# Recognition of a DUF2140 protein by an antibody Fv

A glutamate stood out on the strands of the target, a DUF2140 domain-containing protein from Bacillaceae, its negative charge sharing a surface with a lysine, an arginine and a methionine. Variants of an antibody Fv were compared against this target, each made from the current lead. All structures and effects on binding came from computation, with none measured in an experiment.

Target sequence: MLDKFKQKFNEISKNGVTVPIKPVMLEQLIKRQSGQKDIKVEITTGHLNIRGTTDKNISYMISLKPIHMEKRMIIFEIESLNPTDMNKDEIKILNSPPFSDSTNQTVKMDFNSWDIVKKIPVGKIKSYEMNDGTIKLTLSL

Starting Fv: VH: QVQLQESGPGLVKPSQTLSLTCSFSGFSLSTQDVGVGWIRQPSGKGLEWLAHIDWDDSKHYNPSLKSRLTISKDTSKNQVSLKITSVTAADTAVYFCARLNSSFRYFQSWGQGTLVTVSS VL: DIQMTQSTSSLSASVGDRVTITCRASQSVSNVLNWYQQKPGKAVKLLIYWASILYSGVPSRFSGSGSGTDYTLTISSLQQEDFATYFCQQSSSLPWTFGQGTKLEIK

The two are predicted to dock like this:
């Protein structure tokens, strides 16, 4: 246990650790935590797009743009919501993990919501990439 | 890199069956939420969606061509085929195949198209 | 069936101009509206999907907006390579349908 901790600490200090978060991982977690079944996620260069259907069968689309990093969280700007006149109370996914601290303008995503990240004992997000359909996080000291 | 290429007969006589093949690389129809669609463009006119087939073998057809359309896939060969029966001069067009994002419903990559002329 | 109408078939502009192309649907398409660019001898290119989302690799001078039945594509500062035909397309309900196109030409 102590030797594994020292080895992991040395690895993070020298190289950092890169962890991929794929669209299906977000879909599964959001469905489980929110209870909603019709969630699809796409990760593009610079945007996290989420579509779903409300309890009233209204299709919606949220586009999230990453703006800041904080510990093991990324703060996203809510860049667009379609339809623009939608009742935000019907979009319940931003009120449960992996999301927190939702406002009219921003939301945070906590990457400790996934065990693959949570099991890394130390470090914070130093960089991220969204270039090939995933969010790739680099954690380091 | 994603590439799609259409192949077809070039010239087809009226009442015959038009057969088209889309060969593609850089993606697979075994991947969830991926599809391939066919769109045509008559000379000097707009684009018309014809059909698409999804990774799960779901098929969707433009009802304006009634039951003249048949779409199929061969996932191991990275190919999608479209047949149009009982062709007329109205079926003269450039035919495109395109990669479909089935979840968000857009055609993200297109072939260059193949001209098919229906002539007596 | 949802009919898509691009009221302007041809539009003349100069490099550097701001250009707006409009698209109207016969009924609401709930922002499931895409924009494509077509040049002779080239593969068709996706520009915008879901009314306003810029497709990967598309220059930021392209933008889309609208809701319900009325949608627009905007090019903020026209470049030489932007002269092409532009199509809107709804994928809200089957059959998926295209506008008839707007050809953007050099003035």
């Amino acid at each position: 246990m102590l030797d594994k901790f020292k080895q992991k600490f040395n690895e993070i200090s020298k190289n950092g650790v890169t962890v991929p978060i794929k669209p299906v991982m977000l879909e599964q977690l959001i469905k489980r935590q929110s209870g909603q079944k019709d969630i699809k996620v796409e990760i593009t260069t610079g945007h996290l797009n989420i579509r779903g259907t409300t309890d009233k069968n209204i299709s919606y689309m949220i586009s999230l743009k990453p703006i800041h990093m904080e510990k093991r969280m990324i703060i996203f700007e809510i860049e667009s919501l379609n339809p623009t006149d939608m009742n935000k109370d019907e979009i319940k996914i931003l009120n449960s993990p992996p999301f927190s601290d939702s406002t009219n303008q921003t939301v945070k995503m906590d990457f400790n919501s996934w065990d693959i990240v949570k099991k890394i004992p130390v470090g914070k997000i130093k960089s991220y990439e969204m270039n090939d359909g995933t969010i790739k996080l680099t954690l380091s000291l | 890199q994603v590439q799609l290429q259409e192949s077809g007969p070039g010239l087809v006589k009226p009442s015959q069956t038009l057969s088209l093949t889309c060969s593609f690389s850089g993606f697979s129809l075994s991947t969830q939420d991926v599809g391939v669609g066919w769109i045509r463009q008559p000379s000097g006119k707009g684009l018309e969606w014809l059909a698409h087939i999804d990774w799960d073998d779901s098929k969707h057809y433009n009802p304006s061509l009634k039951s003249r359309l048949t779409i199929s896939k061969d996932t191991s060969k990275n190919q999608v085929s479209l047949k149009i029966t009982s062709v007329t001069a109205a079926d003269t067009a450039v035919y495109f195949c395109a990669r479909l994002n089935s979840s968000f419903r857009y055609f993200q990559s297109w072939g260059q198209g193949t001209l098919v002329t229906v002539s007596s | 069936d949802i009919q898509m109408t691009q009221s302007t078939s041809s539009l003349s502009a100069s490099v550097g101009d701001r250009v707006t192309i409009t698209c109207r649907a016969s009924q609401s398409v709930s922002n499931v509206l895409n924009w494509y660019q077509q040049k002779p001898g080239k593969a068709v290119k996706l520009l915008i999907y879901w009314a306003s989302i810029l497709y990967s690799g598309v220059p930021s001078r392209f933008s889309g907006s609208g809701s319900g039945t009325d949608y627009t594509l905007t090019i903020s500062s026209l470049q030489q390579e932007d002269f092409a035909t532009y199509f809107c397309q709804q994928s809200s309900s089957l059959p998926w349908t295209f506008g008839q196109g707007t050809k953007l030409e050099i003035k």

Numbering is sequential along each chain and follows no antibody scheme. Binder residues are marked heavy or light, and all others belong to the target.

## Step 1. Heavy D33Q and light W50F

Following heavy D33Q and light W50F, the complex showed impaired predicted binding. The mutations removed a charge from CDR-H1 and shrank an aromatic side chain in CDR-L2. Neither the starting Fv nor the variant could be placed reliably on the target, so contacts offered no explanation. The starting Fv remained the lead.

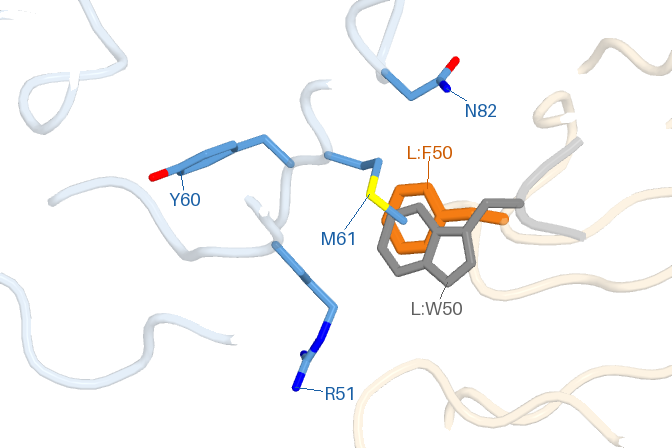
Light W50F is shown with target Arg51, Tyr60, Met61 and Asn82, with the old side chain gray, the new one orange and target residues blue. In every panel, a dashed line is a polar contact in that particular model; the text goes by what most predictions agree on, which may be fewer bonds.

## Step 2. Light N31Y

Variant light N31Y was predicted to be affinity-enhancing. The Fv now took a defined position, with the CDR-L1 tyrosine resting against Asn82 and Pro83. Aromatic rings often pair well with proline, although without a dependable earlier pose it was unclear whether this contact caused the gain. The mutation was carried forward.

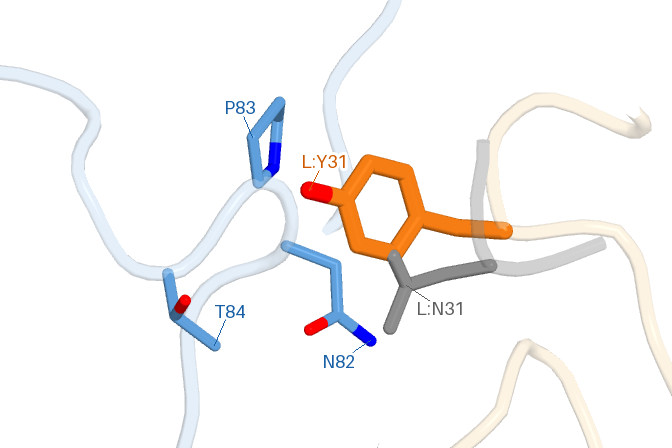
Light N31Y is shown with target Asn82, Pro83 and Thr84.

## Step 3. Heavy S103A

Binding after heavy S103A was computed to be stronger. In CDR-H3, serine and alanine alike lay against Lys40 and made a backbone hydrogen bond with Arg51. The hydroxyl thus appeared dispensable, but the unchanged contacts did not explain the improvement. The alanine joined the lead.

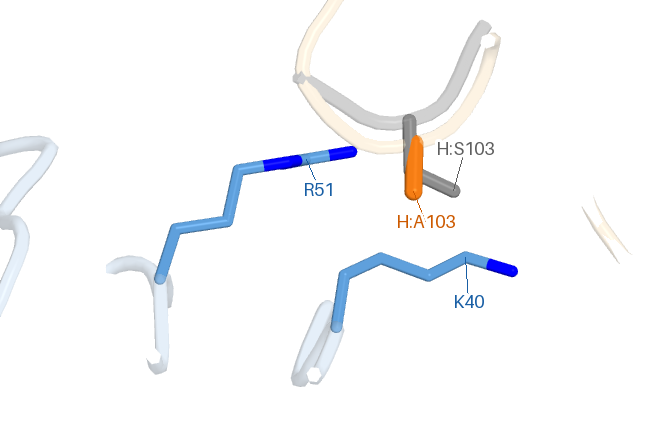
Heavy S103A is shown with target Lys40 and Arg51.

## Step 4. Light Y49R and I53Y

Following light Y49R and I53Y, modelled binding was impaired. Light Tyr49, a framework residue, had leaned on Glu42 and hydrogen-bonded to it and Asn49; arginine exchanged these contacts for a salt bridge to Glu42. In CDR-L2, light Tyr53 kept the isoleucine's contact with Met61, reached Ser63, and hydrogen-bonded to Ser80 and the Met61 backbone. The new polar contacts may not have repaid the cost of shedding water. Neither mutation was kept.

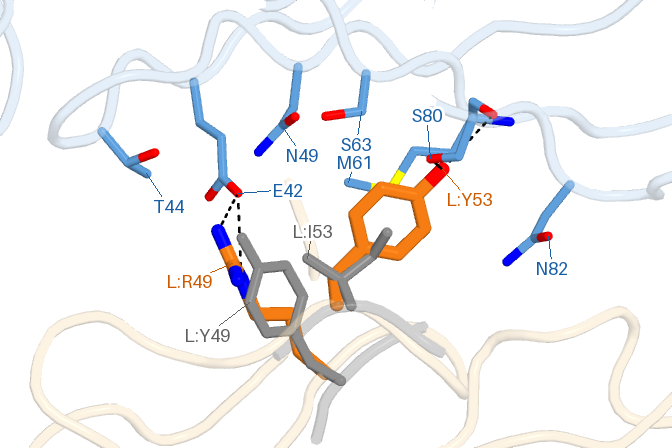
Light Y49R and I53Y are shown with target Glu42, Asn49, Met61, Ser63 and Ser80.

## Step 5. Heavy N101A and Q108K

The variant with heavy N101A and Q108K was modelled as affinity-enhancing. In CDR-H3, heavy Ala101 gave up the asparagine's hydrogen bond to Glu42 and only grazed that residue. Heavy Gln108 had made no lasting contact, whereas the lysine formed a salt bridge with Asp132, and heavy Arg99 now did too.

Light Tyr49 lost its hold on Glu42, and light Ser52 its hydrogen bond to Asn82. Charge pairing at Asp132 plausibly outweighed these losses, though neither mutation was tested alone. Both were carried forward.

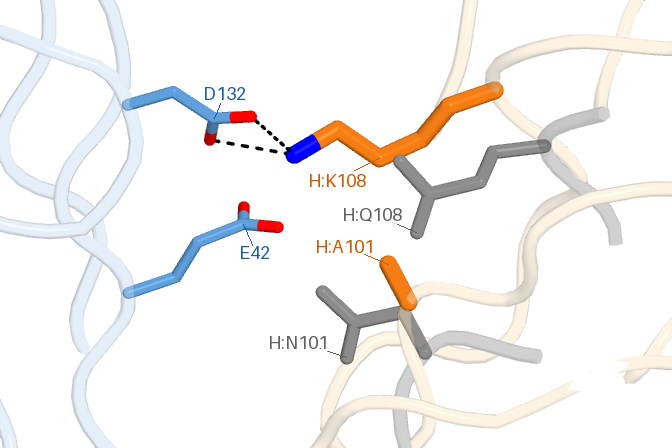
Heavy N101A and Q108K are shown with target Glu42 and Asp132.

## Step 6. Heavy F104N and K108H

Binding after heavy F104N and K108H was predicted to be far weaker. Heavy Phe104 had spread its ring across the strands, contacting Lys40, Val41, Glu42, Asn49, Ile50, Arg51 and Met61, while heavy Lys108 had paired with Asp132. The variant had no reliable pose. A small amide probably could not replace the ring, nor a mostly neutral histidine the charge. The current lead stood.

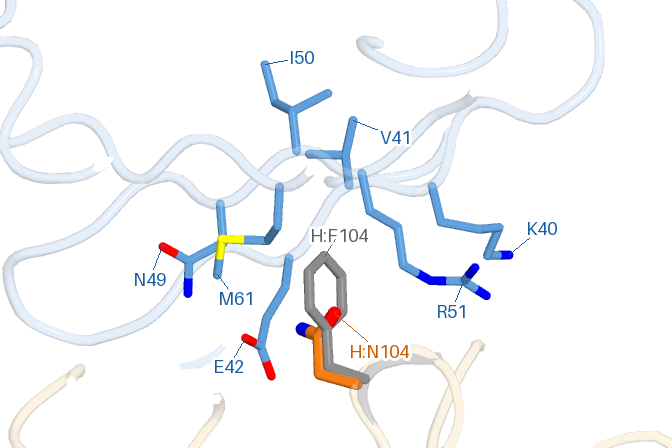
Heavy F104N is laid onto the earlier design's pose, with target Lys40, Val41, Glu42, Asn49, Ile50, Arg51 and Met61.

## Step 7. Light Y49L and W50I

Following light Y49L and W50I, the complex showed severely impaired predicted binding. Light Leu49 could not reproduce the tyrosine's hydrogen bond to Asn49. Light Ile50 still met Met61 but lost the tryptophan's packing against Arg51 and its backbone hydrogen bond with Asn82. A close approach of like charges, heavy Arg105 and Arg51, also disappeared, but any relief seemed small beside the loss of the aromatic side chains. Both mutations were dropped.

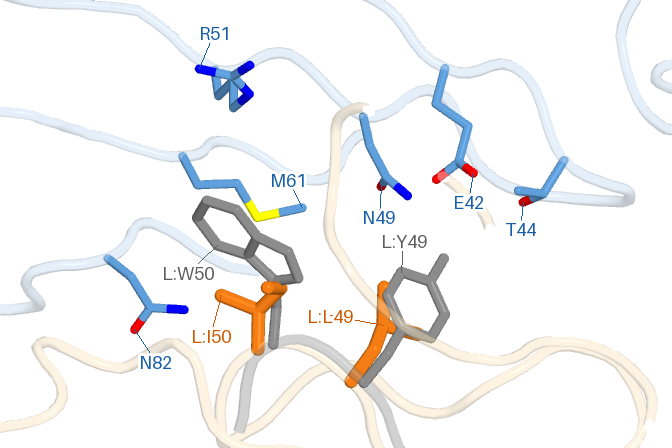
Light Y49L and W50I are shown with target Glu42, Asn49, Arg51, Met61 and Asn82.

## Step 8. Heavy Y106F

Variant heavy Y106F was computed to be strongly affinity-lowering. This CDR-H3 tyrosine had lain against Glu42 and hydrogen-bonded to it. Phenylalanine lacks only the hydroxyl, yet the placement of the whole Fv became uncertain, suggesting that the bond to the glutamate anchored the interface. The lead kept its tyrosine.

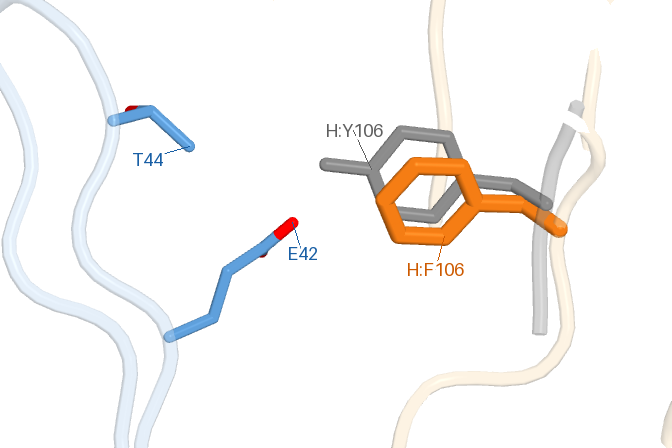
Heavy Y106F is shown with target Glu42 and Thr44.

## Step 9. Light I53Q and L54T

Predicted binding after light I53Q and L54T was weaker. Light Gln53 stayed against Met61 but traded the isoleucine's contact with Ser63 for a hydrogen bond to Ser80. Light Thr54 lost the leucine's faint contact with His47. Light Tyr49 regained Glu42 and light Ser52 regained Asn82, so added hydrogen bonds did not ensure a better result. The isoleucine's nonpolar fit may have mattered more. The lead was unchanged.

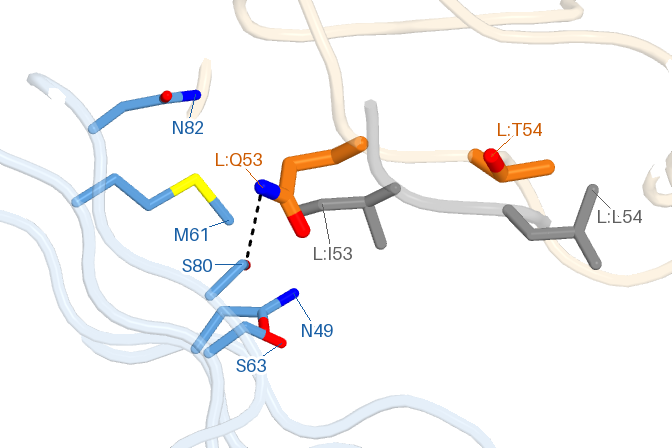
Light I53Q and L54T are shown with target Met61, Ser63, Ser80 and Asn82.

## Step 10. Heavy A101R and A103Y

Following heavy A101R and A103Y, computed binding was greatly impaired. Heavy Ala101 had skimmed Glu42, and heavy Ala103 had sat against Lys40 with a backbone hydrogen bond to Arg51. With both enlarged, no dependable pose emerged. Crowding of CDR-H3 against the strands was a plausible cause, though either mutation could have been responsible. Neither was retained.

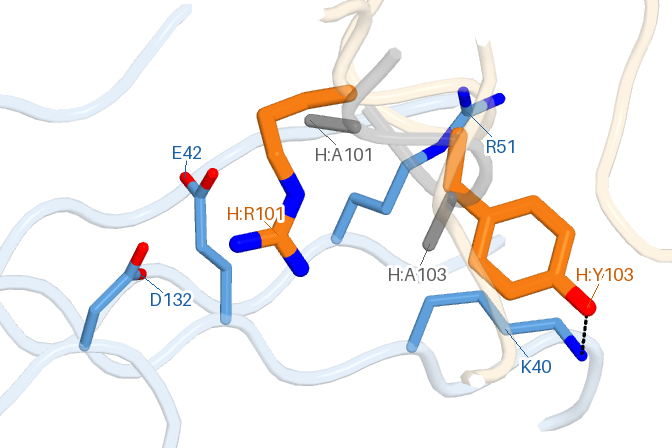
Heavy A101R and A103Y are shown with target Lys40, Glu42, Arg51 and Asp132.

## Step 11. Light Y31G and L54Q

The variant with light Y31G and L54Q was predicted to enhance affinity. Light Gly31 surrendered the tyrosine's packing against Asn82 and Pro83, keeping only a trace of contact with Asn82. Light Gln54, like the leucine, scarcely reached His47.

The new contacts lay elsewhere: heavy Lys108 added a salt bridge to Glu42, and light Trp50 settled against Asn82. The mutations may together have let the Fv seat itself differently. Both entered the lead.

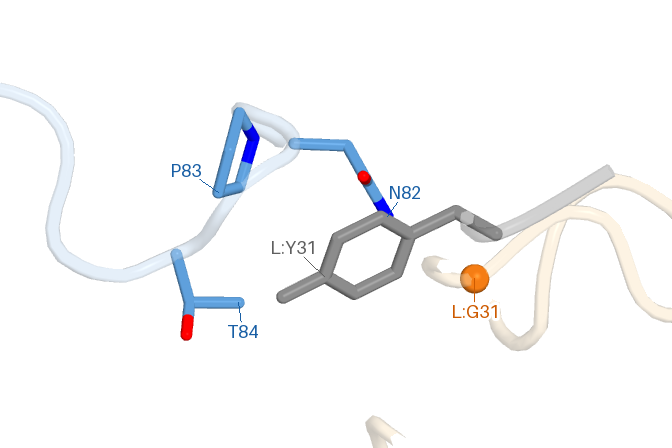
Light Y31G is shown with target Asn82, Pro83 and Thr84.

## Step 12. Heavy Q32D and light G31D

Modelled binding after heavy Q32D and light G31D was about the same. In CDR-H1, heavy Asp32 lost the glutamine's hydrogen bond to Glu27 on a target helix. Light Asp31 hydrogen-bonded to Asn82, which glycine had only brushed, and heavy Asp33 came to rest against Lys40. Gains and losses perhaps cancelled, and the current lead stayed.

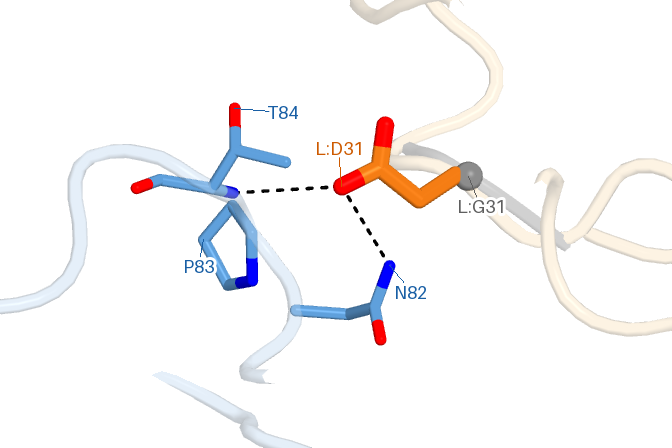
Light G31D is shown with target Asn82, Pro83 and Thr84.

## Step 13. Light S30N and W96Y

Following light S30N and W96Y, the complex showed essentially unchanged predicted binding. Serine and asparagine at light position 30 both just reached Asn82, and neither aromatic residue at light position 96, in CDR-L3, engaged the target steadily. Both sites appeared peripheral, and the mutations were not adopted.

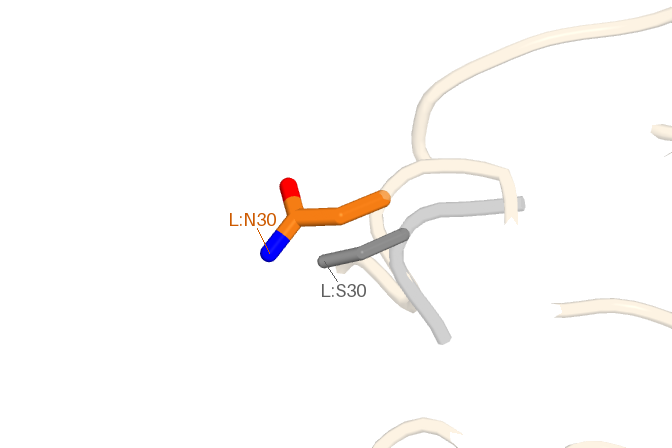
Light S30N is shown with no target residue near enough to be drawn.

## Step 14. Heavy F104Q and light G31Q

The variant with heavy F104Q and light G31Q was modelled as sharply affinity-lowering. It could not be positioned with confidence. Light Gly31 had hardly met Asn82, whereas heavy Phe104 had covered the patch around Glu42, Arg51 and Met61. As in step 6, replacing that ring with an amide was the likelier cause, although a second mutation accompanied it each time. The lead did not change.

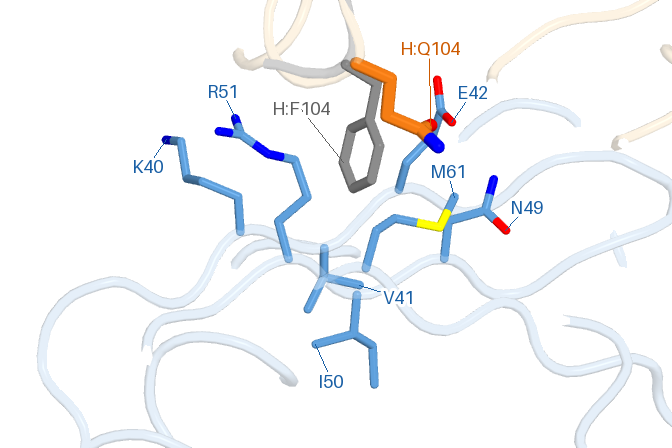
Heavy F104Q is laid onto the earlier design's pose, with target Lys40, Val41, Glu42, Asn49, Ile50, Arg51 and Met61.

## Step 15. Light G31N and I53T

Binding after light G31N and I53T was computed to be weaker. Light Asn31 replaced glycine's marginal contact with packing and a hydrogen bond at Asn82, and light Ser56 gained contact with Thr45. However, light Ile53 had spanned His47, Met61 and Ser63, and the smaller threonine reached only His47. That lost coverage may have outweighed the additions. Neither mutation was kept.

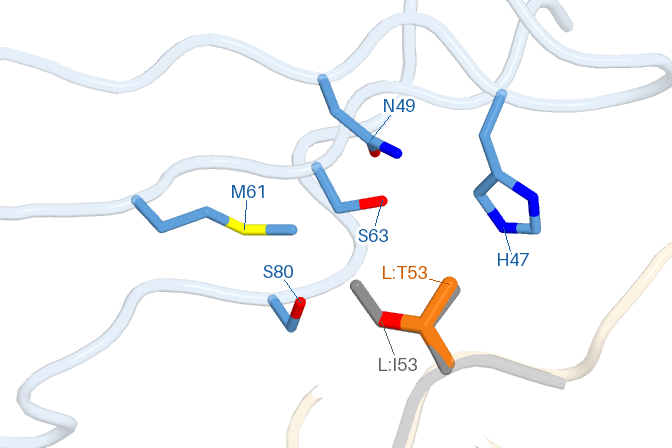
Light I53T is shown with target His47, Met61 and Ser63.

## The final design and its interface

The best design was the lead from step 11, predicted to bind far better than the start and with a confidently modelled interface. Relative to the start, it carried heavy N101A, S103A and Q108K with light N31G and L54Q.

Final Fv: VH: QVQLQESGPGLVKPSQTLSLTCSFSGFSLSTQDVGVGWIRQPSGKGLEWLAHIDWDDSKHYNPSLKSRLTISKDTSKNQVSLKITSVTAADTAVYFCARLASAFRYFKSWGQGTLVTVSS VL: DIQMTQSTSSLSASVGDRVTITCRASQSVSGVLNWYQQKPGKAVKLLIYWASIQYSGVPSRFSGSGSGTDYTLTISSLQQEDFATYFCQQSSSLPWTFGQGTKLEIK

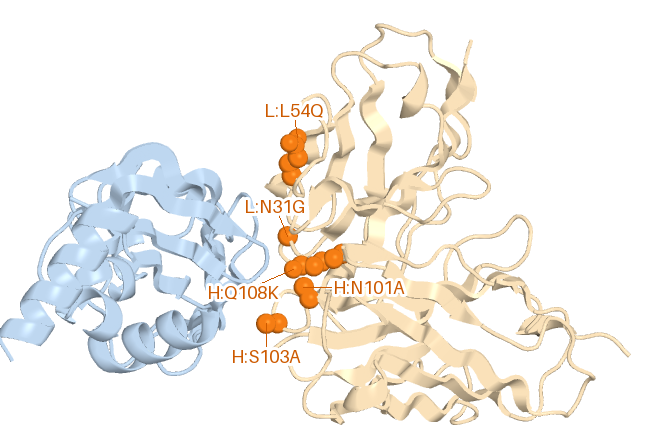
The final complex is shown with the target pale blue, the binder pale orange and side chains that differ from the start as orange spheres.

The predictions favored an interface built on CDR-H3, with the ring of heavy Phe104 across the strands and the hydroxyl of heavy Tyr106 on Glu42. They preferred small residues at heavy positions 101 and 103, and positive charges at heavy positions 99 and 108 facing Asp132, the latter also reaching Glu42. In CDR-H1, heavy Gln32 bonded to Glu27, while heavy Asp33 paired with Lys40 despite lying near the like charge of Glu27.

On the light chain they favored aromatic light Tyr49 at Asn49, broad light Trp50 over Arg51, Met61 and Asn82, and nonpolar light Ile53 across His47, Met61 and Ser63. Light position 31 needed no side chain, at least alongside light Gln54. The predictions argued against removing the interface rings or the heavy Tyr106 hydroxyl, enlarging both CDR-H3 alanines, and trading nonpolar fit for extra hydrogen bonds.